# Side-chain swaps in a minibinder against an archaeal DUF1805 protein

The target is a DUF1805 domain-containing protein from Archaea.

Target sequence: MLIEQIPLENGCALCLRFEMQKYPLLVIRAEKGFLMCGYLNVSAAETLGDTAAKVKGVQSFEDMLKAPVVEVTKFAEELGIEVGITGREALEKMF

Starting binder sequence: ISATAKLGILLSRIANGEPMAPEEVEAELKRIYDEHIREGGKAVIEWEVLKRIVEQFHDDLKAGMSLDKVRLAAGLIMEIILPFPKHQ

Folding the sequences together gives this model.
């Protein structure tokens, strides 16, 4: 397991990594929401009331920041987080 | 007590270095997970993924990972990976 902080423009995000067989499980939490990898279920996160965005095919925190968002919860949409922006842009809107 | 509270207790016991066998941790985690689903809860991740996360967490503690890092990770697991419905 790896946990570290990364400074972003609008705040500091907390990053969590668990090793799996092929792709690691990656999560980056901001203040109001989080960016998730393909292991996490967006529909469940939306049902639970989470502000969340998902990226796929990522193997590092840097990949998470560069990858395009492919799914969002409705609460993330309310912050102006859209499919197609980068993970970094999504996280910056969560502070 | 709720499944969420039981998970918090389990993670706290691990984080405080209580001696627990890996099979004991897995059995308790399975009971908590099954109770969560029975109560109508949803899982953000599949059981096998959750099991692997907690195994890795437990192994890292035995290998001497910082207690502060463990507690921070436990908080994130509770917040993101196994959340119950948020009450307003």
């Amino acid at each position: 397991m790896l946990i570290e902080q990364i400074p972003l423009e609008n705040g500091c995000a907390l990053c969590l990594r668990f090793e799996m067989q092929k792709y690691p499980l990656l999560v980056i939490r901001a203040e109001k929401g989080f960016l998730m990898c393909g292991y996490l279920n967006v529909s469940a996160a939306e049902t639970l009331g989470d502000t969340a965005a998902k990226v796929k095919g990522v193997q590092s925190f840097e990949d998470m920041l560069k990858a395009p968002v492919v799914e969002v919860t409705k609460f993330a949409e309310e912050l102006g987080i859209e499919v197609g922006i980068t993970g970094r842009e999504a996280l910056e809107k969560m502070f | 007590i709720s499944a969420t509270a039981k998970l918090g207790i389990l993670l706290s016991r691990i984080a405080n270095g209580e001696p627990m066998a890996p099979e004991e941790v897995e059995a308790e985690l399975k009971r908590i997970y099954d109770e969560h689903i029975r109560e109508g809860g949803k899982a953000v991740i599949e059981w096998e993924v959750l099991k692997r996360i907690v195994e890795q967490f437990h192994d890292d503690l035995k290998a001497g990972m910082s207690l502060d890092k463990v507690r921070l990770a436990a908080g994130l697991i509770m917040e993101i990976i196994l959340p119950f419905p948020k009450h307003q």

All structures and binding outcomes here are computed predictions, and none has been measured.

1. Under Glu79Ile, the binder's predicted affinity moves sharply downward. Glu79, on binder helix 4, forms a salt bridge with the target's Arg29, which uncharged isoleucine cannot replace. That is the likely cause, although the variant cannot be placed on the target reliably enough to read its contacts. The starting sequence remains the working design.

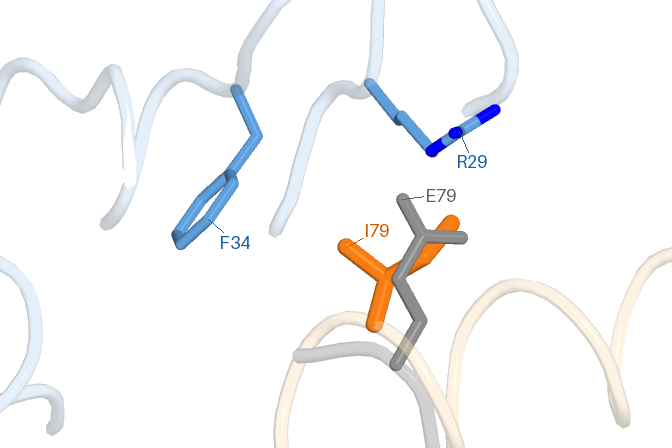
Glu79Ile beside the target's Arg29 and Phe34, with the old side chain in gray, the new one in orange and target residues in blue. In every panel, a dashed line is a polar contact in that particular model; the text follows the consensus of the predictions, so the two can differ.

2. Once Lys42Val + Ile53Ala is introduced, the modelled interaction strengthens. In a binder loop, Lys42 touches only the target's Thr47, while valine also reaches its nonpolar neighbor Leu48. On helix 3, Ala53 keeps isoleucine's contact with target Phe18. Elsewhere, binder Val49 picks up target Leu25, and binder His87 meets target Gly49. Either added nonpolar packing or alanine's preference for helices could contribute. Both swaps enter the working design.

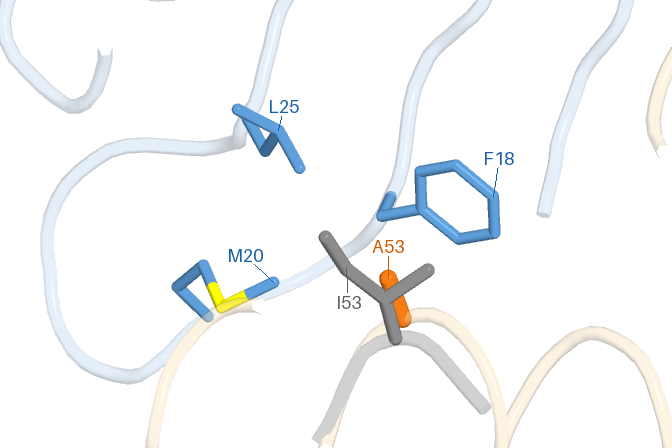
Ile53Ala with the target's Phe18, Met20 and Leu25.

3. The predicted outcome for Leu61Ala, compared with the working design, is a large gain. Neither residue at this helix 3 position makes lasting contact with the target. Binder Ile45 takes over from Val49 against target Leu25, and binder Leu72 leaves target Ile3. These shifts do not explain so large an effect; perhaps the smaller side chain lets the binder's helices settle differently. The swap is kept.

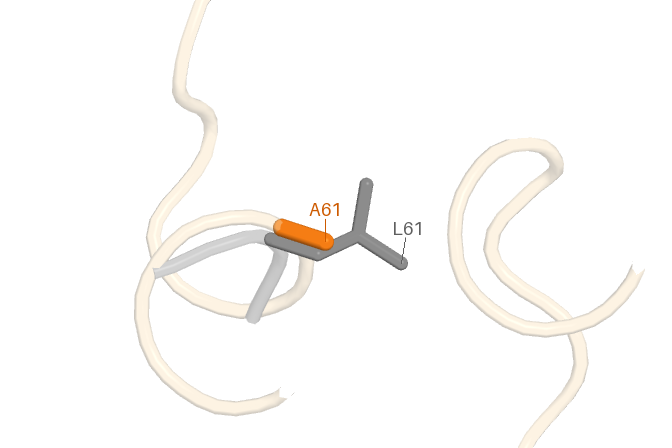
Leu61Ala, with no target residue near enough to draw.

4. Under Ala21Thr + Ala53Ile, computed affinity falls. Binder loop position 21 stays off the target either way. The restored Ile53 touches target Leu25 as well as Phe18, while binder Ile45 loses its hold on Leu25. Isoleucine branches close to the backbone and may sit awkwardly in helix 3, but this pair alone cannot show which swap is responsible. Neither is kept.

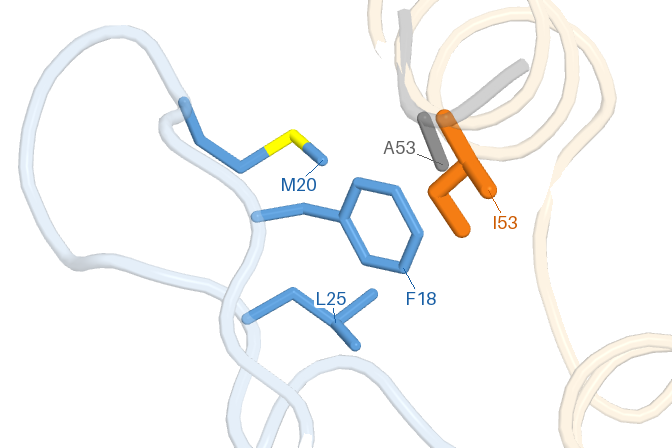
Ala53Ile with the target's Phe18, Met20 and Leu25.

5. Once Val42Met + Pro85Leu is introduced, the predicted interaction weakens greatly. Binder Val42 rests against Ala44, Thr47 and Leu48 on a target helix, and methionine retains only Ala44. In the binder's tail, Leu85 packs against target Leu48, which proline only grazes. The cost could come from the fit of methionine or from losing proline's backbone rigidity. The working design stays as it is.

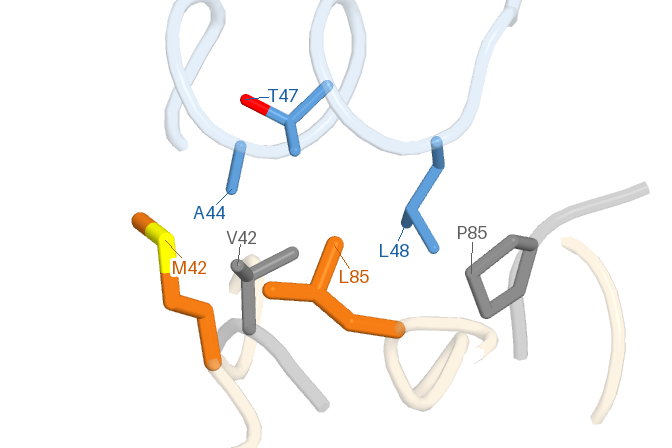
Val42Met + Pro85Leu with the target's Ala44, Thr47 and Leu48.

6. Against the working design, the computed outcome for Gly40Asn is a gain. Glycine, on binder helix 2, has no side chain and no stable target contact, whereas asparagine reaches target Leu48. Covering more of that leucine plausibly helps, even though binder Ile45 slips off target Leu25. Asn40 is carried forward.

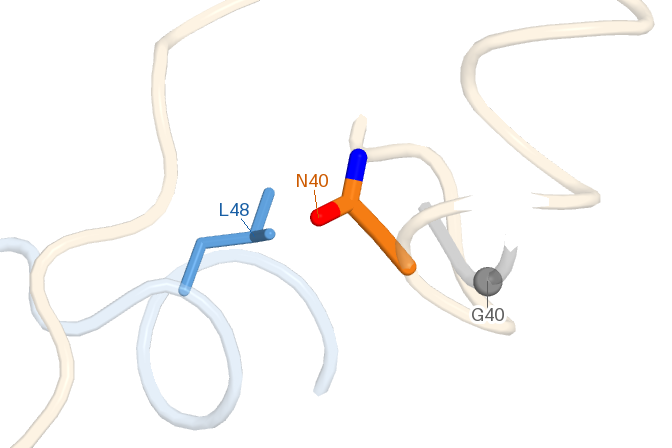
Gly40Asn beside the target's Leu48.

7. Under Val44Gly + Asp60Glu, predicted affinity hardly moves. Glycine gives up the binder valine's packing against target Ala44 and Ala45 but keeps the backbone hydrogen bond to target Asn41, which needs no side chain. On helix 3, Glu60 rests against target Met1 in place of aspartate's hydrogen bond to its backbone. Binder Ile81 also gains target Phe18. These changes may offset each other, and neither swap is adopted.

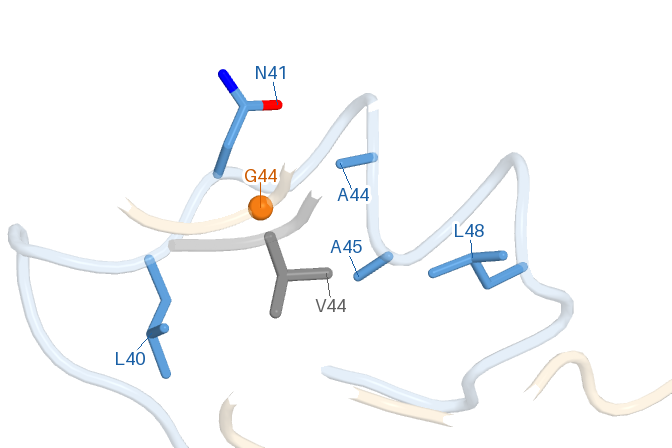
Val44Gly with the target's Leu40, Asn41, Ala44, Ala45 and Leu48.

8. Once Ala21Thr is introduced alone, the modelled interaction persists essentially unaltered. Neither side chain engages the target from this loop. This points to Ala53Ile as the likelier cause of the loss in variant 4, though the binder has since acquired Asn40. Ala21 stays.

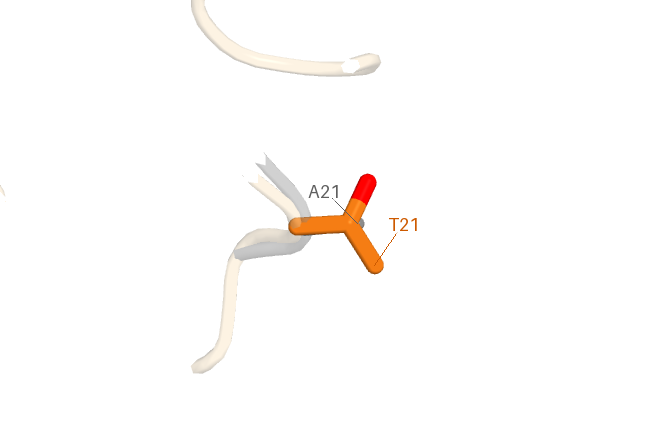
Ala21Thr, with no target residue close enough to show.

9. The predicted outcome for Val42Glu, relative to the working design, is a wash. Glutamate keeps target Ala44 and loses Thr47 and Leu48, just as methionine does in variant 5. Those contacts therefore seem dispensable for this residue, which casts suspicion on Pro85Leu in that pair without isolating it. Val42 is retained.

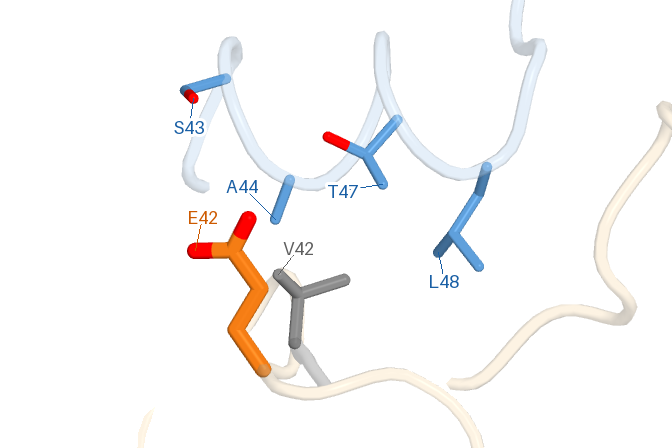
Val42Glu with the target's Ser43, Ala44, Thr47 and Leu48.

10. Under Met65Tyr, expected affinity stays about level. Both residues lie against target Met1 from the loop between binder helices 3 and 4. Tyrosine adds a hydrogen bond to the Met1 backbone, and binder Asp60 now packs there too. A bond to a potentially mobile chain end may offer little over a bond to water. The swap is left out.

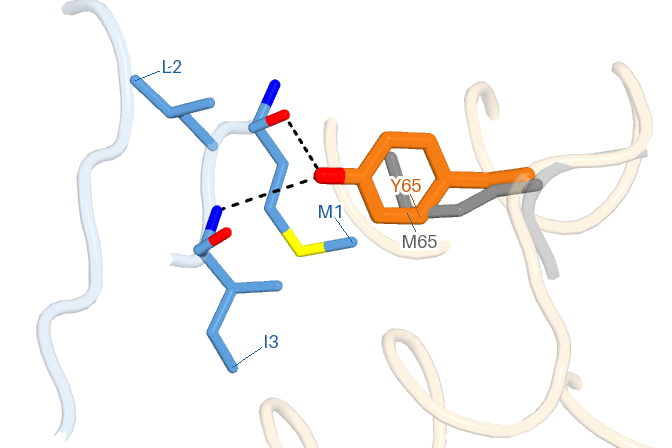
Met65Tyr with the target's Met1, Leu2 and Ile3.

11. Once Ile37Leu + Val49Thr is introduced, the computed interaction remains much the same. Position 37, on binder helix 2, has no persistent target contact before or after. On helix 3, threonine resembles valine in shape and preserves the packing against target Met20 and Tyr39, which may explain the tolerance. Binder Ile81 also reaches target Phe18. Neither swap is carried forward.

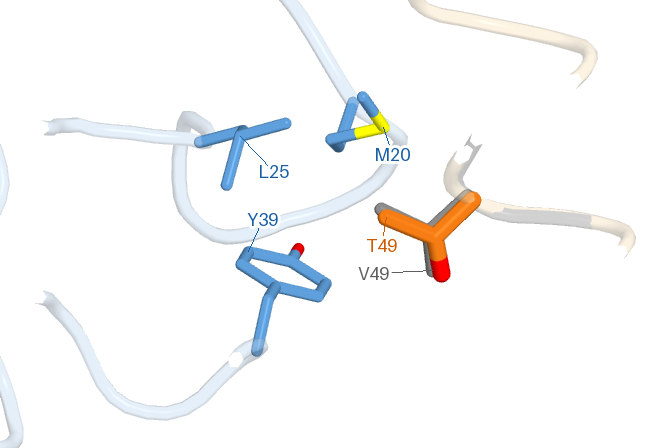
Val49Thr with the target's Met20, Leu25 and Tyr39.

12. The modelled outcome for Leu72Phe + Leu76Tyr, set against the working design, is a heavy loss. Both positions face target strands from binder helix 4. Phe72 keeps target Leu14 and adds Ile3. Tyr76 keeps target Leu14, Leu16 and Arg29, adds Val27, and makes hydrogen bonds to the target backbone at Leu14, Val27, Ile28 and Arg29. The added contacts do not account for a loss, but rigid rings may crowd a surface that leucines already fit. Both leucines stay.

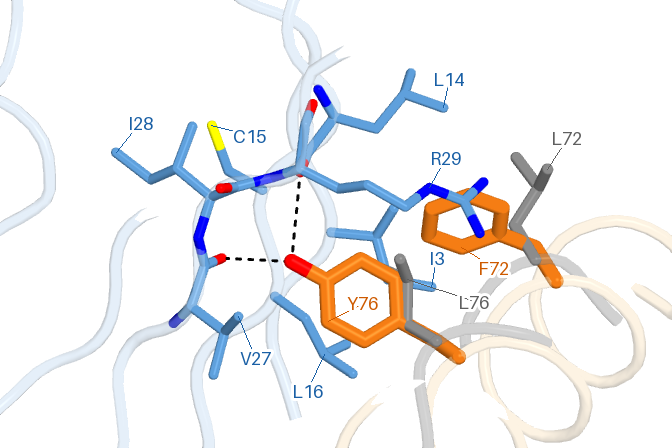
Leu72Phe + Leu76Tyr with target residues including Ile3, Leu14, Leu16, Val27 and Arg29.

13. Under Pro83Gln + Gln88Ser, predicted affinity declines. In the binder's tail, Gln83 preserves proline's contact with target Leu48, while Ser88 loses a glancing touch on target Phe75. Binder Val49 gains target Leu25, but binder Lys86 loses its backbone hydrogen bond with target Leu48. Proline may hold the tail in position for that bond, though either swap could contribute. Both are dropped.

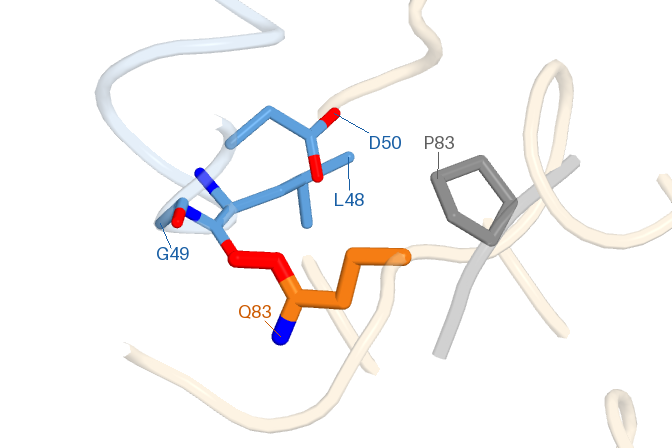
Pro83Gln with the target's Leu48, Gly49 and Asp50.

14. Once Ala53Met is introduced, the predicted interaction holds roughly steady. Methionine keeps target Phe18 and extends to Leu25, as isoleucine does, and binder Ile81 gains target Leu40. Since a long, flexible side chain is tolerated, isoleucine's apparent disadvantage here probably reflects its branching more than its size. The working design keeps Ala53.

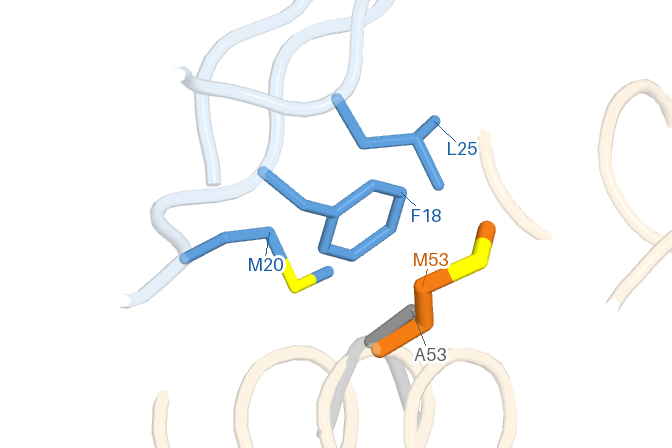
Ala53Met with the target's Phe18, Met20 and Leu25.

15. Compared with the working design, the computed outcome for Pro83Val is a loss. Valine gives up proline's contact with target Leu48, and the changes spread. Binder Val44, Ile45 and Ile80 lose target Ala44, Leu40 and Arg29, respectively, while binder Ile45, Val49 and Leu72 gain target Tyr39, Leu25 and Ile3. Together with variant 13, this suggests that proline's ring shapes the tail and helps seat the binder. Pro83 stays.

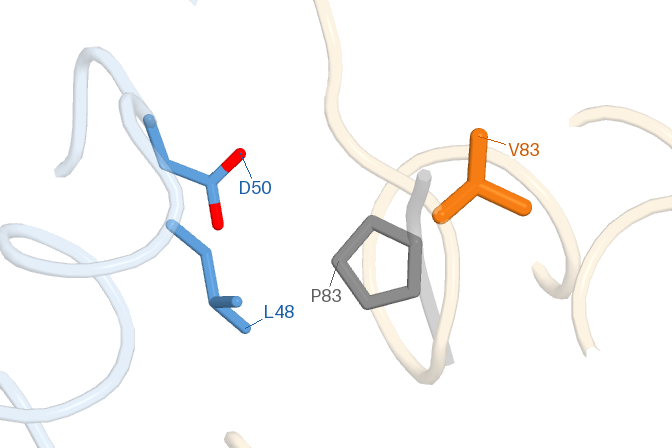
Pro83Val with the target's Leu48 and Asp50.

16. Under Val44Leu, modelled affinity barely shifts. Leucine preserves this binder loop's backbone hydrogen bond to target Asn41 and its packing against target Ala44 and Ala45, and also reaches target Leu48. Other binder residues already surround Leu48, so there may be little left to gain. The swap is not adopted.

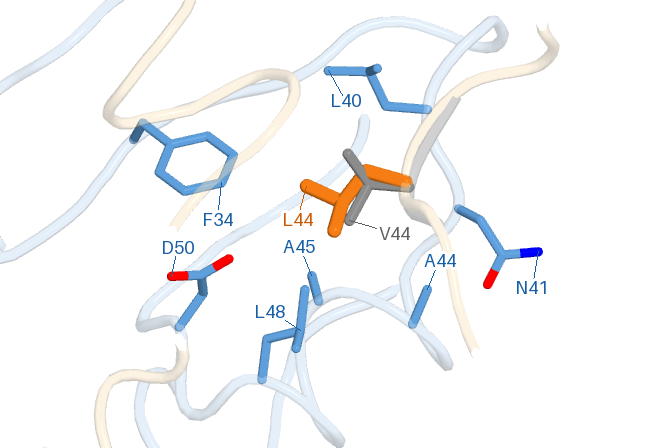
Val44Leu with target residues including Asn41, Ala44, Ala45 and Leu48.

The best design overall is variant 6, which carries Gly40Asn + Lys42Val + Ile53Ala + Leu61Ala and is predicted to bind far better than the starting binder.

Final binder sequence: ISATAKLGILLSRIANGEPMAPEEVEAELKRIYDEHIRENGVAVIEWEVLKRAVEQFHDDAKAGMSLDKVRLAAGLIMEIILPFPKHQ

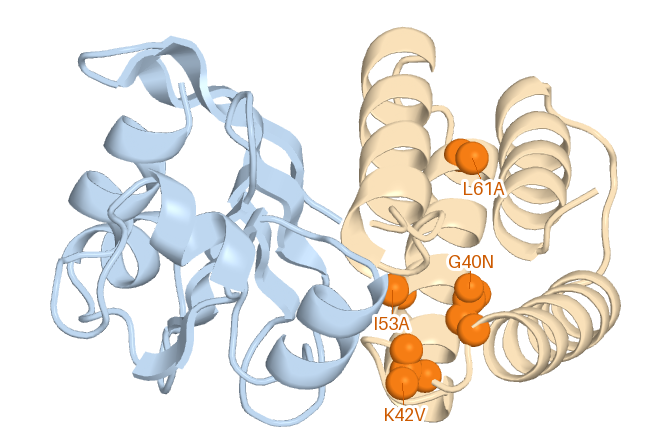
The whole final complex, with the target in pale blue, the binder in pale orange and the side chains that differ from the start as orange spheres.

Against this target, the predictions favor a mostly nonpolar face supported by well-placed polar groups. On binder helix 4, the aliphatic Leu72, Leu76, Ile77 and Ile80 cover the target's strands, and acidic Glu79 pairs with target Arg29. On helix 3, they favor alanine at 53, facing target Phe18, with methionine about as good, and alanine over leucine at 61, away from the interface. Around target Leu48, they favor asparagine over glycine at binder position 40 and a tail with proline at 83 and probably 85, where Lys86 bonds to the target backbone and pairs with target Asp50.

Binder positions 42, 44, 49, 60 and 65 appear to allow some variety. The changes to avoid, according to the predictions, are trading Glu79 for a nonpolar residue like isoleucine, placing aromatic rings at 72 and 76 together, replacing Pro83, and probably using isoleucine at 53 or leucine at 85. Extra contacts alone are a poor guide to predicted affinity.